Scientist: The target is a transposase DDE domain protein from Mycobacteriales, possibly just one domain of it: MAIDMIDELTEWGRIPPVVVADAGYGDTTAFRLALTERGIDYVVAVKGATSAHPGDAVPETAAYSGRGRPSTPRYGPHTTCKDLVLAAGRKSLRTVTWRKGSKTDPTNPTAAMRSRFAVLRVRPANRDIPRAEDGTLPAVWLLAEWPTGADEPTDYWLSTLPADTPLPELVRLAKIRWRVEHDYRELKTGLGLDHFEGRSWLGHHHATLVTAAHLFLTTLRLTAPKAAGQD

The starting design is a 75-residue minibinder: GMSRGEREEAERLRRIAELSEDLTGLIVRLVMTKIRAAEAERRGEREEAERLRERAERLEFYIRMTMQMIAYLKY

Predicted starting complex, target first:
């Protein structure tokens, strides 16, 4: 389902330059591979238990005896994203602010959004991931959030963004999903879509709901720059 | 007569407006689809209700991707 929807959005020219997805999609190797196969970069949530090798790990070749086929290079045992972040330790954390604000309450939509993050190069480990001829698995970003006061990291992401991508950009993209989900929840609440009652009632309120949706979206546009071609 | 920077900003704003119009259409279609799914459920039309719920899920995905595109252009 998600892969065919990505292909439809691509055909329509309505695919974001970087796909941001939650763990339901991002935790599957098939979804990440499908995006990469299509040349689409991503920032996707994964579980800490997701298998990976350190970014500097190399596959090893057994000595060739001159008999039989030469062995293909292979990696040693993998670990997890969580263990890689724990091994990097709290000293590796950097504070990032991705939204400035005048309030300290994290539930307040105008509050500052800042936390502490680790960023590592890793090689996700899964038998379905294609290897280069030398046996090398692809390297990607691992971003982890480890808030002050937490005993362990609370959130993890994988990303195919370029190796020179700054940490604040990775964090901004990882946090876009939260912003979109928050705004979408506000939209649904404003339209009353989570309070359907009585089926006959719905028929009479159809035009009202359409009008309210149009007015709400018009208001949302007024809080953002208008297009120059709007006549 | 616009400079290169002014043309790029105008194009960015045009894309935001275009995506906002797409978003409006998607939201209206989602509302209509949810209404029709609820009506089908009341009539005991289980296959129709399930098809409409699946369509609503697809529309929500498209809405979220459109909102991501707008967010990239705004921020």
């Amino acid at each position: 389902m998600a892969i065919d929807m990505i292909d439809e959005l691509t055909e329509w020219g309505r695919i974001p330059p970087v796909v941001v997805a939650d763990a339901g999609y991002g935790d599957t190797t098939a979804f990440r591979l499908a995006l990469t196969e299509r040349g689409i970069d991503y920032v996707v949530a994964v579980k800490g238990a997701t298998s990976a090798h350190p970014g500097d790990a190399v596959p090893e070749t057994a000595a060739y005896s001159g008999r039989g086929r030469p062995s293909t290079p292979r990696y040693g045992p993998h670990t997890t994203c969580k263990d890689l972040v724990l091994a990097a330790g709290r000293k590796s954390l950097r504070t990032v602010t991705w939204r400035k604000g005048s309030k300290t309450d994290p539930t307040n939509p105008t509050a500052a959004m800042r936390s502490r993050f680790a960023v590592l190069r890793v090689r996700p480990a899964n038998r379905d991931i294609p290897r280069a001829e030398d046996g090398t698995l692809p390297a990607v970003w691992l971003l982890a959030e480890w808030p002050t006061g937490a005993d362990e990291p609370t959130d993890y992401w994988l990303s195919t963004l370029p190796a020179d991508t700054p940490l604040p950009e990775l964090v901004r993209l990882a946090k876009i999903r939260w912003r979109v989900e928050h705004d979408y929840r506000e939209l649904k609440t404003g339209l009353g879509l989570d309070h359907f009652e009585g089926r006959s009632w719905l028929g009479h309120h159809h035009a009202t709901l359409v009008t309210a949706a149009h007015l709400f979206l018009t208001t949302l546009r007024l809080t953002a720059p208008k297009a120059a071609g709007q006549d | 007569g616009m400079s290169r920077g002014e043309r790029e900003e105008a194009e960015r704003l045009r894309r935001i407006a275009e995506l906002s119009e797409d978003l409006t259409g998607l939201i209206v279609r989602l509302v209509m689809t949810k209404i029709r799914a609820a009506e089908a459920e009341r009539r005991g039309e289980r296959e129709e209700a399930e098809r409409l719920r699946e369509r609503a899920e697809r529309l929500e995905f498209y809405i979220r991707m459109t909102m991501q595109m707008i967010a990239y252009l705004k921020y």

Where does it sit?

Colleague: Its two helices cover a largely hydrophobic site. Helix 1 lies along target L187, L193, F196, L209 and L217. Helix 2 meets target M5, L9, the loop from R14 to P17, and residues from L173 to Y184. These structures and all the outcomes come from computation, with nothing measured in a lab. Each variant is built on the best design so far, the incumbent, and compared with it.

Scientist: What do F61→D and Y62→E do?

Colleague: The pair comes out behind in the prediction. On helix 2, F61 nestles among target M5, I6, L9 and Y25, while Y62 touches M5, L9 and W12 and hydrogen bonds to E8. The variant cannot be placed reliably, so its contacts are unknown. Carboxylates probably suit this greasy patch with its acidic edge poorly.

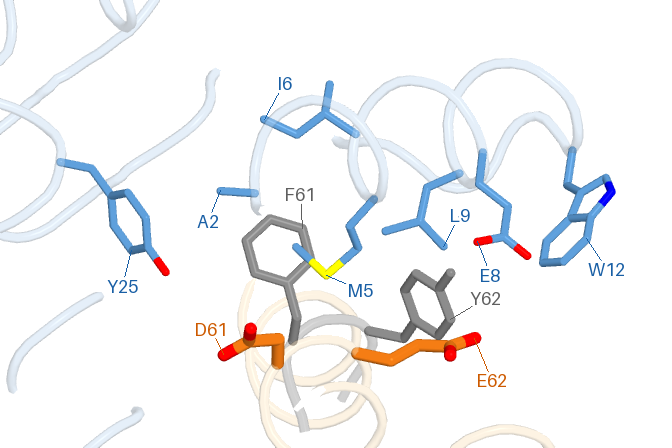
F61→D and Y62→E near target M5, E8, L9 and Y25, with old side chains gray, new ones orange and target residues blue. Throughout, dashed lines are the polar contacts of just the one model drawn; the discussion ignores those that don't recur across predictions.

Scientist: And T66→I with Y75→Q?

Colleague: Together they are predicted to be beneficial, and the variant becomes the incumbent. On helix 2, T66 has no consistent partner, whereas isoleucine rests against target R14. At the binder's tail, Y75 only grazes target R172 and R179; glutamine hydrogen bonds to R172 and touches I176. Either edit could account for the gain, which comes despite binder R58 losing its salt bridge to target D4.

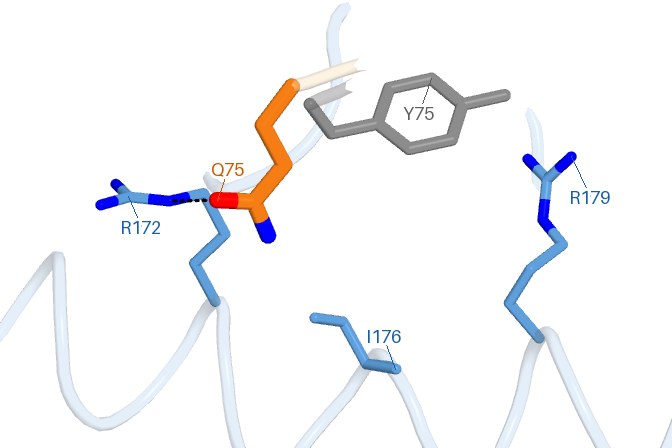
Y75→Q beside target R172, I176 and R179.

Scientist: How about E60→K and K74→I?

Colleague: Predicted affinity is lower. E60, on helix 2, hydrogen bonds to target Y184, which lysine hardly reaches. In the tail, position 74 trades a glancing contact with target L222 for one with R179. The lost hydrogen bond is a plausible cause, but the edits come together and the whole binder shifts.

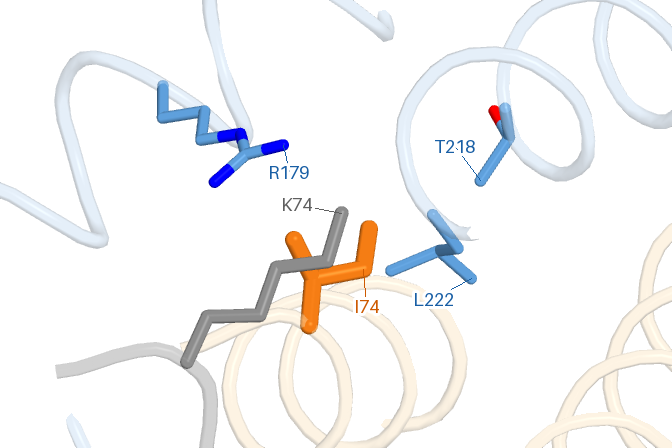
K74→I with target R179, T218 and L222.

Scientist: What does Q75→R do?

Colleague: It is predicted to be neutral, so Q75 stays. Arginine forms a salt bridge with target E169 and still touches R172, but gives up the hydrogen bond to R172 and the contact with I176. These may roughly cancel.

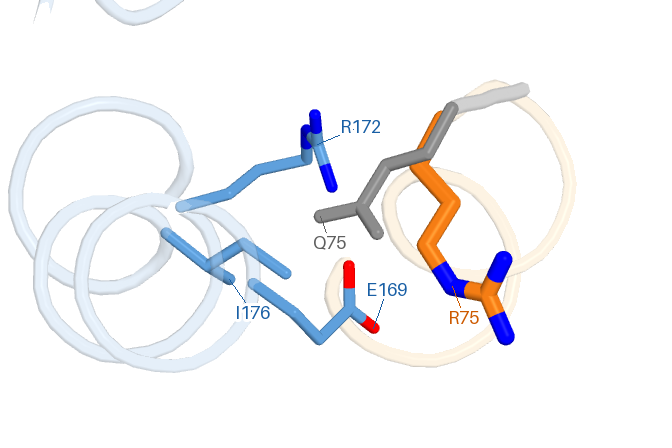
Q75→R among target E169, R172 and I176.

Scientist: And E39→Q, on helix 1?

Colleague: That comes out level in the prediction and is not kept. Neither side chain holds a steady contact with the target, so removing the charge probably has little to affect.

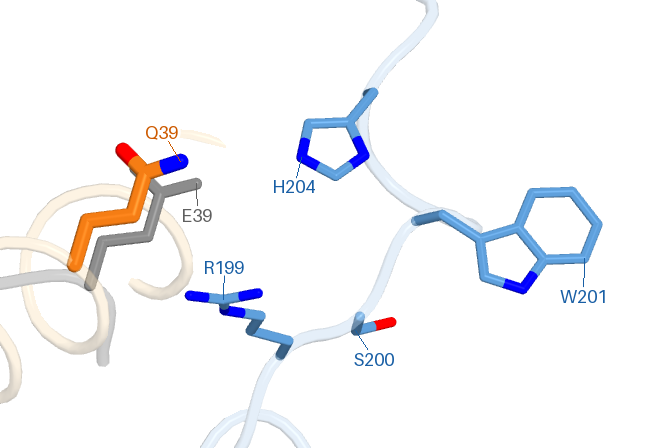
E39→Q with target R199, S200, W201 and H204.

Scientist: What about its neighbour, A38→H?

Colleague: Predicted affinity is about the same, and alanine stays. Histidine lies against target F196, which alanine only brushes, and binder R58 picks up target M1. Added contact does not necessarily make a better design.

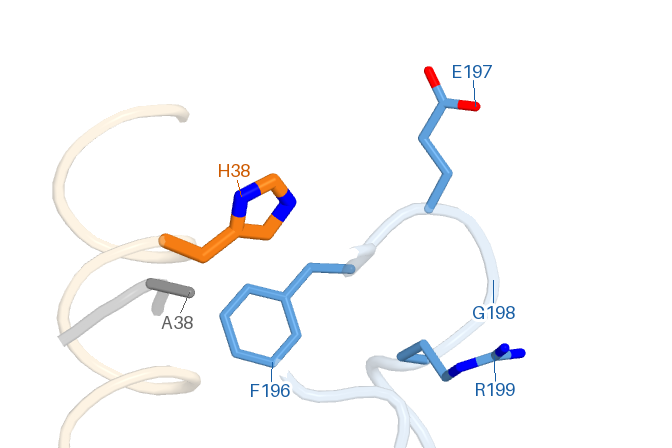
A38→H beside target F196, E197 and R199.

Scientist: How does Y62→F fare?

Colleague: It is predicted to be harmless, without displacing the incumbent. Removing the hydroxyl ends the hydrogen bond to target E8, but the ring still covers M5 and L9 and touches E8. Elsewhere, binder L30 meets target L193, and binder R58 regains its bridge to D4. The hydroxyl appears dispensable.

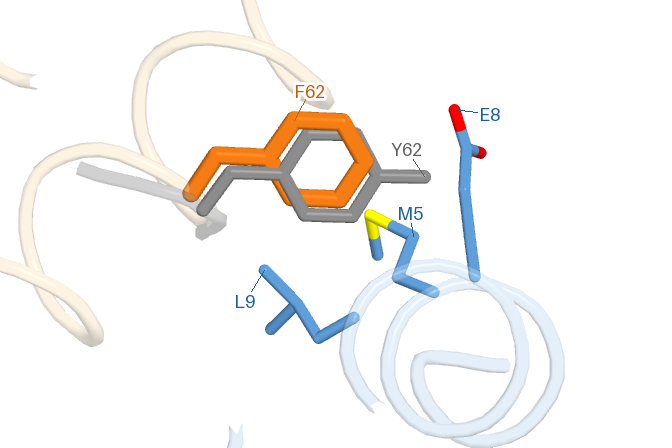
Y62→F with target M5, E8 and L9.

Scientist: And Q75→S?

Colleague: The prediction is a tie, so glutamine remains. Serine keeps the hydrogen bond to target R172 but loses I176, while binder R58 again bridges to target D4. With glutamine, arginine and serine all comparable, the tail seems tolerant of different polar side chains.

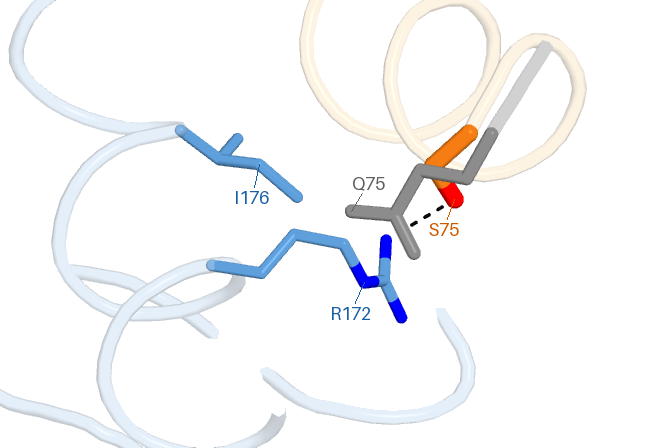
Q75→S next to target R172 and I176.

Scientist: What happens with R15→G?

Colleague: It is predicted to be neutral and is not adopted. This helix 1 arginine hydrogen bonds to the backbone of target G13, but also sits near the like charge of target R14. Glycine loses both the bond and the repulsion, which may offset each other.

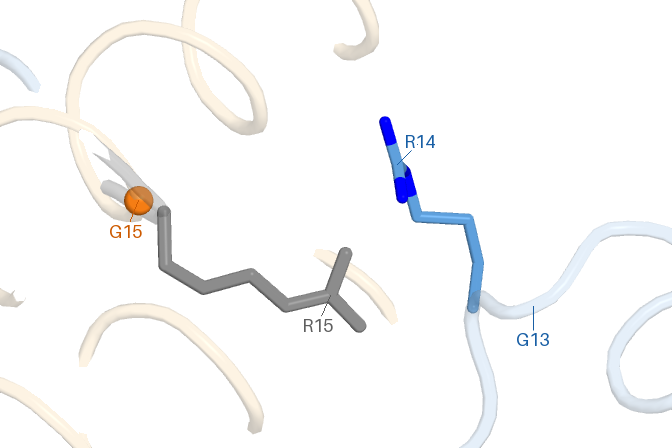
R15→G near target G13 and R14.

Scientist: What about Y72→Q?

Colleague: This variant comes out ahead in the prediction and takes over as incumbent. Near the end of helix 2, tyrosine leans on target P17 and L173. Glutamine keeps L173 and hydrogen bonds to the backbone of target V18. Binder Q68 also gains target P16, though binder R15 loses its bond to G13. Satisfying a backbone group is probably worth more here than the ring's surface.

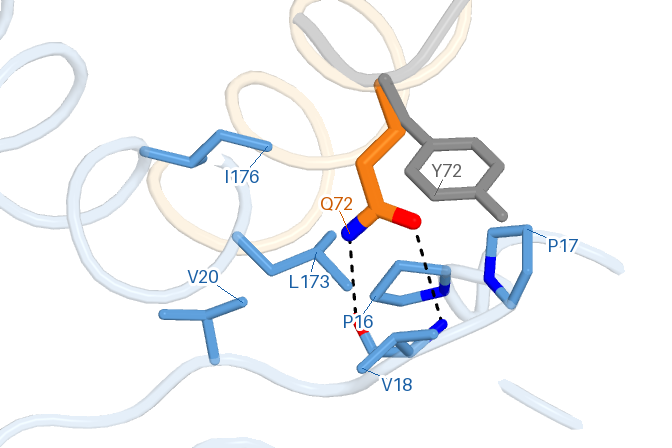
Y72→Q with target P17, V18 and L173.

Scientist: And L13→E together with Q72→F?

Colleague: They are predicted to be harmful. Phenylalanine touches target P16, P17, V18, L173 and I176, but cannot make the backbone hydrogen bond. On helix 1, L13 rests on target P225, while glutamate only skims A224 and P225. The result fits a preference for glutamine over a ring at 72, though the edit at 13 may contribute.

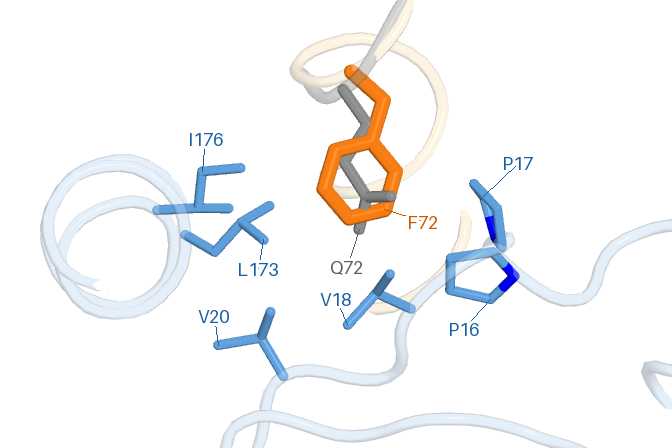
Q72→F among target P16, P17, V18, L173 and I176.

Scientist: What does Q68→H do?

Colleague: It comes out behind in the prediction. Q68, on helix 2, touches target P16 and V20 and hydrogen bonds to the V20 backbone. Histidine contacts target V20, I176, R177 and V180, but loses P16 and that bond. The flexible amide probably reaches the backbone in a way the rigid ring cannot.

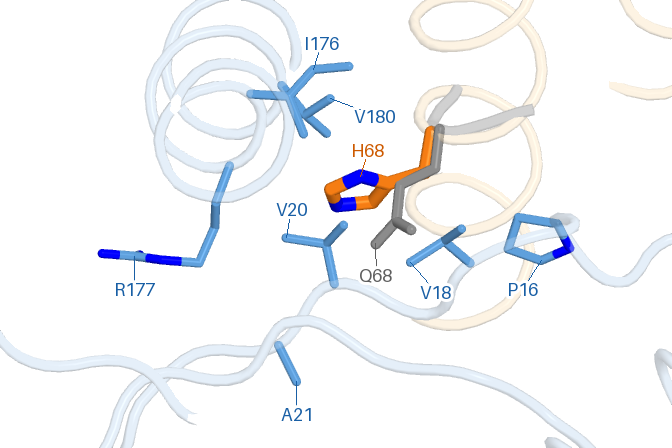
Q68→H with target P16, V20, I176, R177 and V180.

Scientist: How about E39→M?

Colleague: Predicted affinity hardly moves, and E39 stays. Methionine settles against target L202, which glutamate scarcely reaches. Meanwhile binder L13 loses target P225 and binder I27 loses target L217, perhaps cancelling any gain.

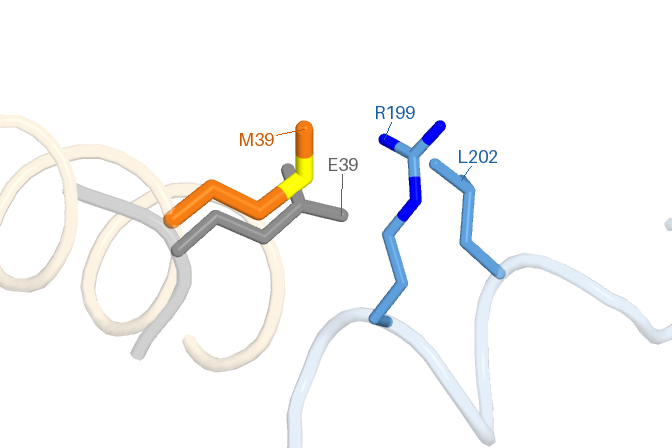
E39→M near target R199 and L202.

Scientist: And Y62→G with I66→F?

Colleague: The combination is predicted to be strongly deleterious. Phenylalanine lies against target L9, W12 and R14, where isoleucine in the incumbent only grazes W12 and R14. But glycine gives up tyrosine's contacts with target L9 and E8, and nearly loses M5. Binder R58 lets go of target M5 and E8, and binder F61 of L9, as contacts move toward target M1 and A2. Losing the ring and putting a flexible glycine in a helix probably both cost, though the bulk at 66 could also be responsible.

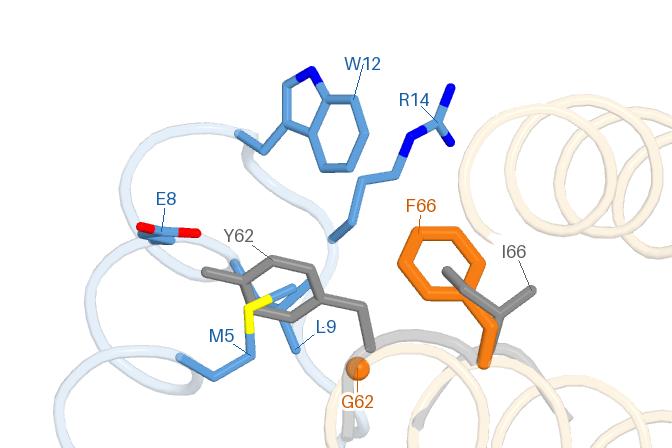
Y62→G and I66→F with target M5, E8, L9, W12 and R14.

Scientist: What happens with M69→R?

Colleague: It comes out far behind in the prediction. M69, on helix 2, lies along the target loop at R14, I15 and P16. The variant has no trustworthy placement, so the reason is an inference: a positive charge would sit badly against nonpolar I15 and P16, and close to positive R14.

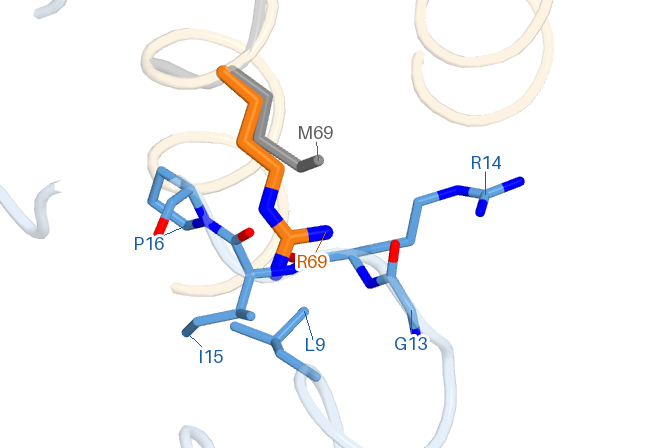
M69→R, laid onto the earlier design's pose, with target R14, I15 and P16.

Scientist: And M69→Y?

Colleague: Predicted affinity is higher, making this the incumbent. Tyrosine keeps target R14, I15 and P16 and extends to P17, while binder R15 recovers its hydrogen bond to target G13. Aromatic rings often stack well on prolines, so a broad, uncharged side chain plausibly suits this loop.

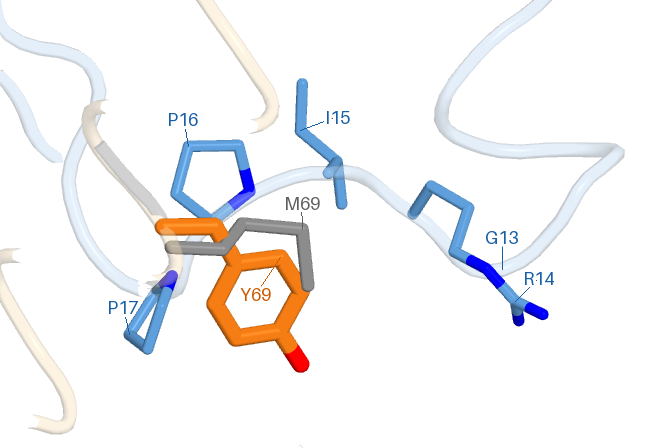
M69→Y beside target R14, I15, P16 and P17.

Scientist: What about M32→H?

Colleague: It is predicted to be neutral, and methionine stays. Both side chains reach from helix 1 to target L209, so this contact apparently accepts either.

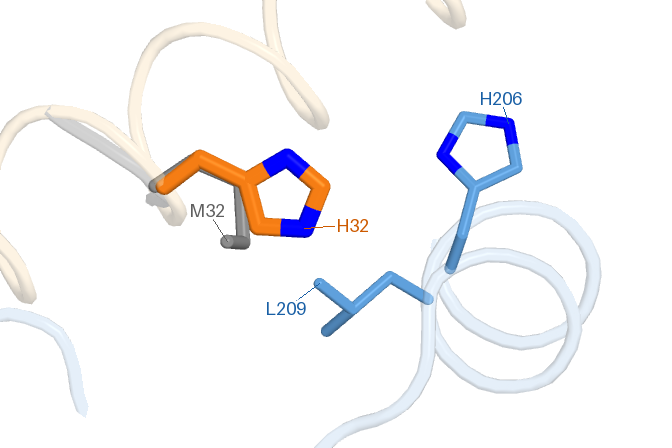
M32→H with target H206 and L209.

Scientist: And S20→N?

Colleague: The variant comes out even in the prediction and is not kept. S20, on helix 1, hydrogen bonds to the backbone of target L222 and touches T223; asparagine meets R221 instead. Binder L13, I16 and V28 also lose target P225, A224 and L209, respectively. The contacts do not explain why these losses cost so little.

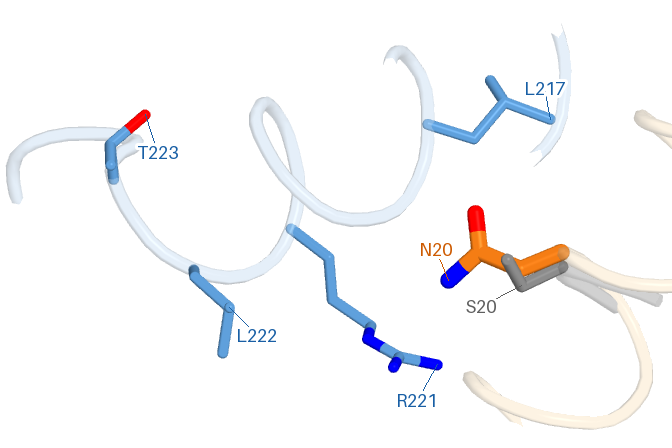
S20→N near target R221, L222 and T223.

Scientist: Which design is best overall?

Colleague: The one carrying T66→I, M69→Y, Y72→Q and Y75→Q. It comes out far ahead of the start in the prediction, with a confidently modelled interface. Its sequence is: GMSRGEREEAERLRRIAELSEDLTGLIVRLVMTKIRAAEAERRGEREEAERLRERAERLEFYIRMIMQYIAQLKQ

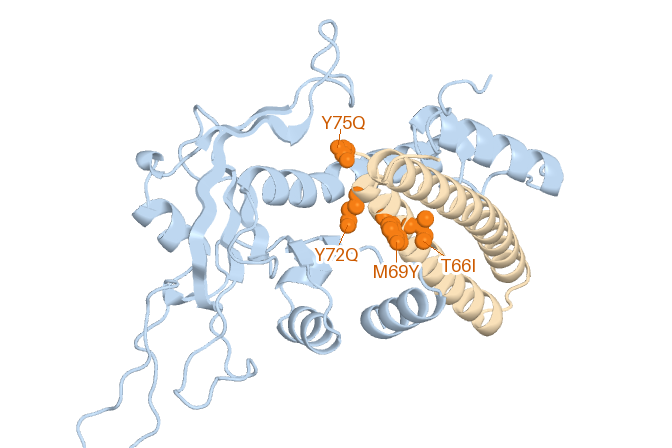
The whole final complex, with the target pale blue, the binder pale orange and side chains that differ from the start as orange spheres.

Scientist: So what does this target want from a binder?

Colleague: The predictions favor a helix 2 that combines nonpolar cover with hydrogen bonds to the target's backbone. That means aromatic rings at binder 61 and 62 over target M5 and L9, with tyrosine or phenylalanine at 62, and tyrosine at 69 along the loop from R14 to P17. Glutamines at 68 and 72 reach the backbone of target V20 and V18. Isoleucine at 66, a polar residue at 75 and glutamate at 60 also appear favored, though their advantage rests on paired edits.

On helix 1, binder L23, I27, V31 and I35 supply hydrophobic contact in the model, but no variant tests them. Positions 15, 20, 32, 38 and 39 tolerate the substitutions tried, without gain. The predictions argue against acids at 61 and 62, glycine at 62 combined with phenylalanine at 66, arginine at 69, and rings in place of the glutamines at 68 and 72, even when a ring touches more of the target.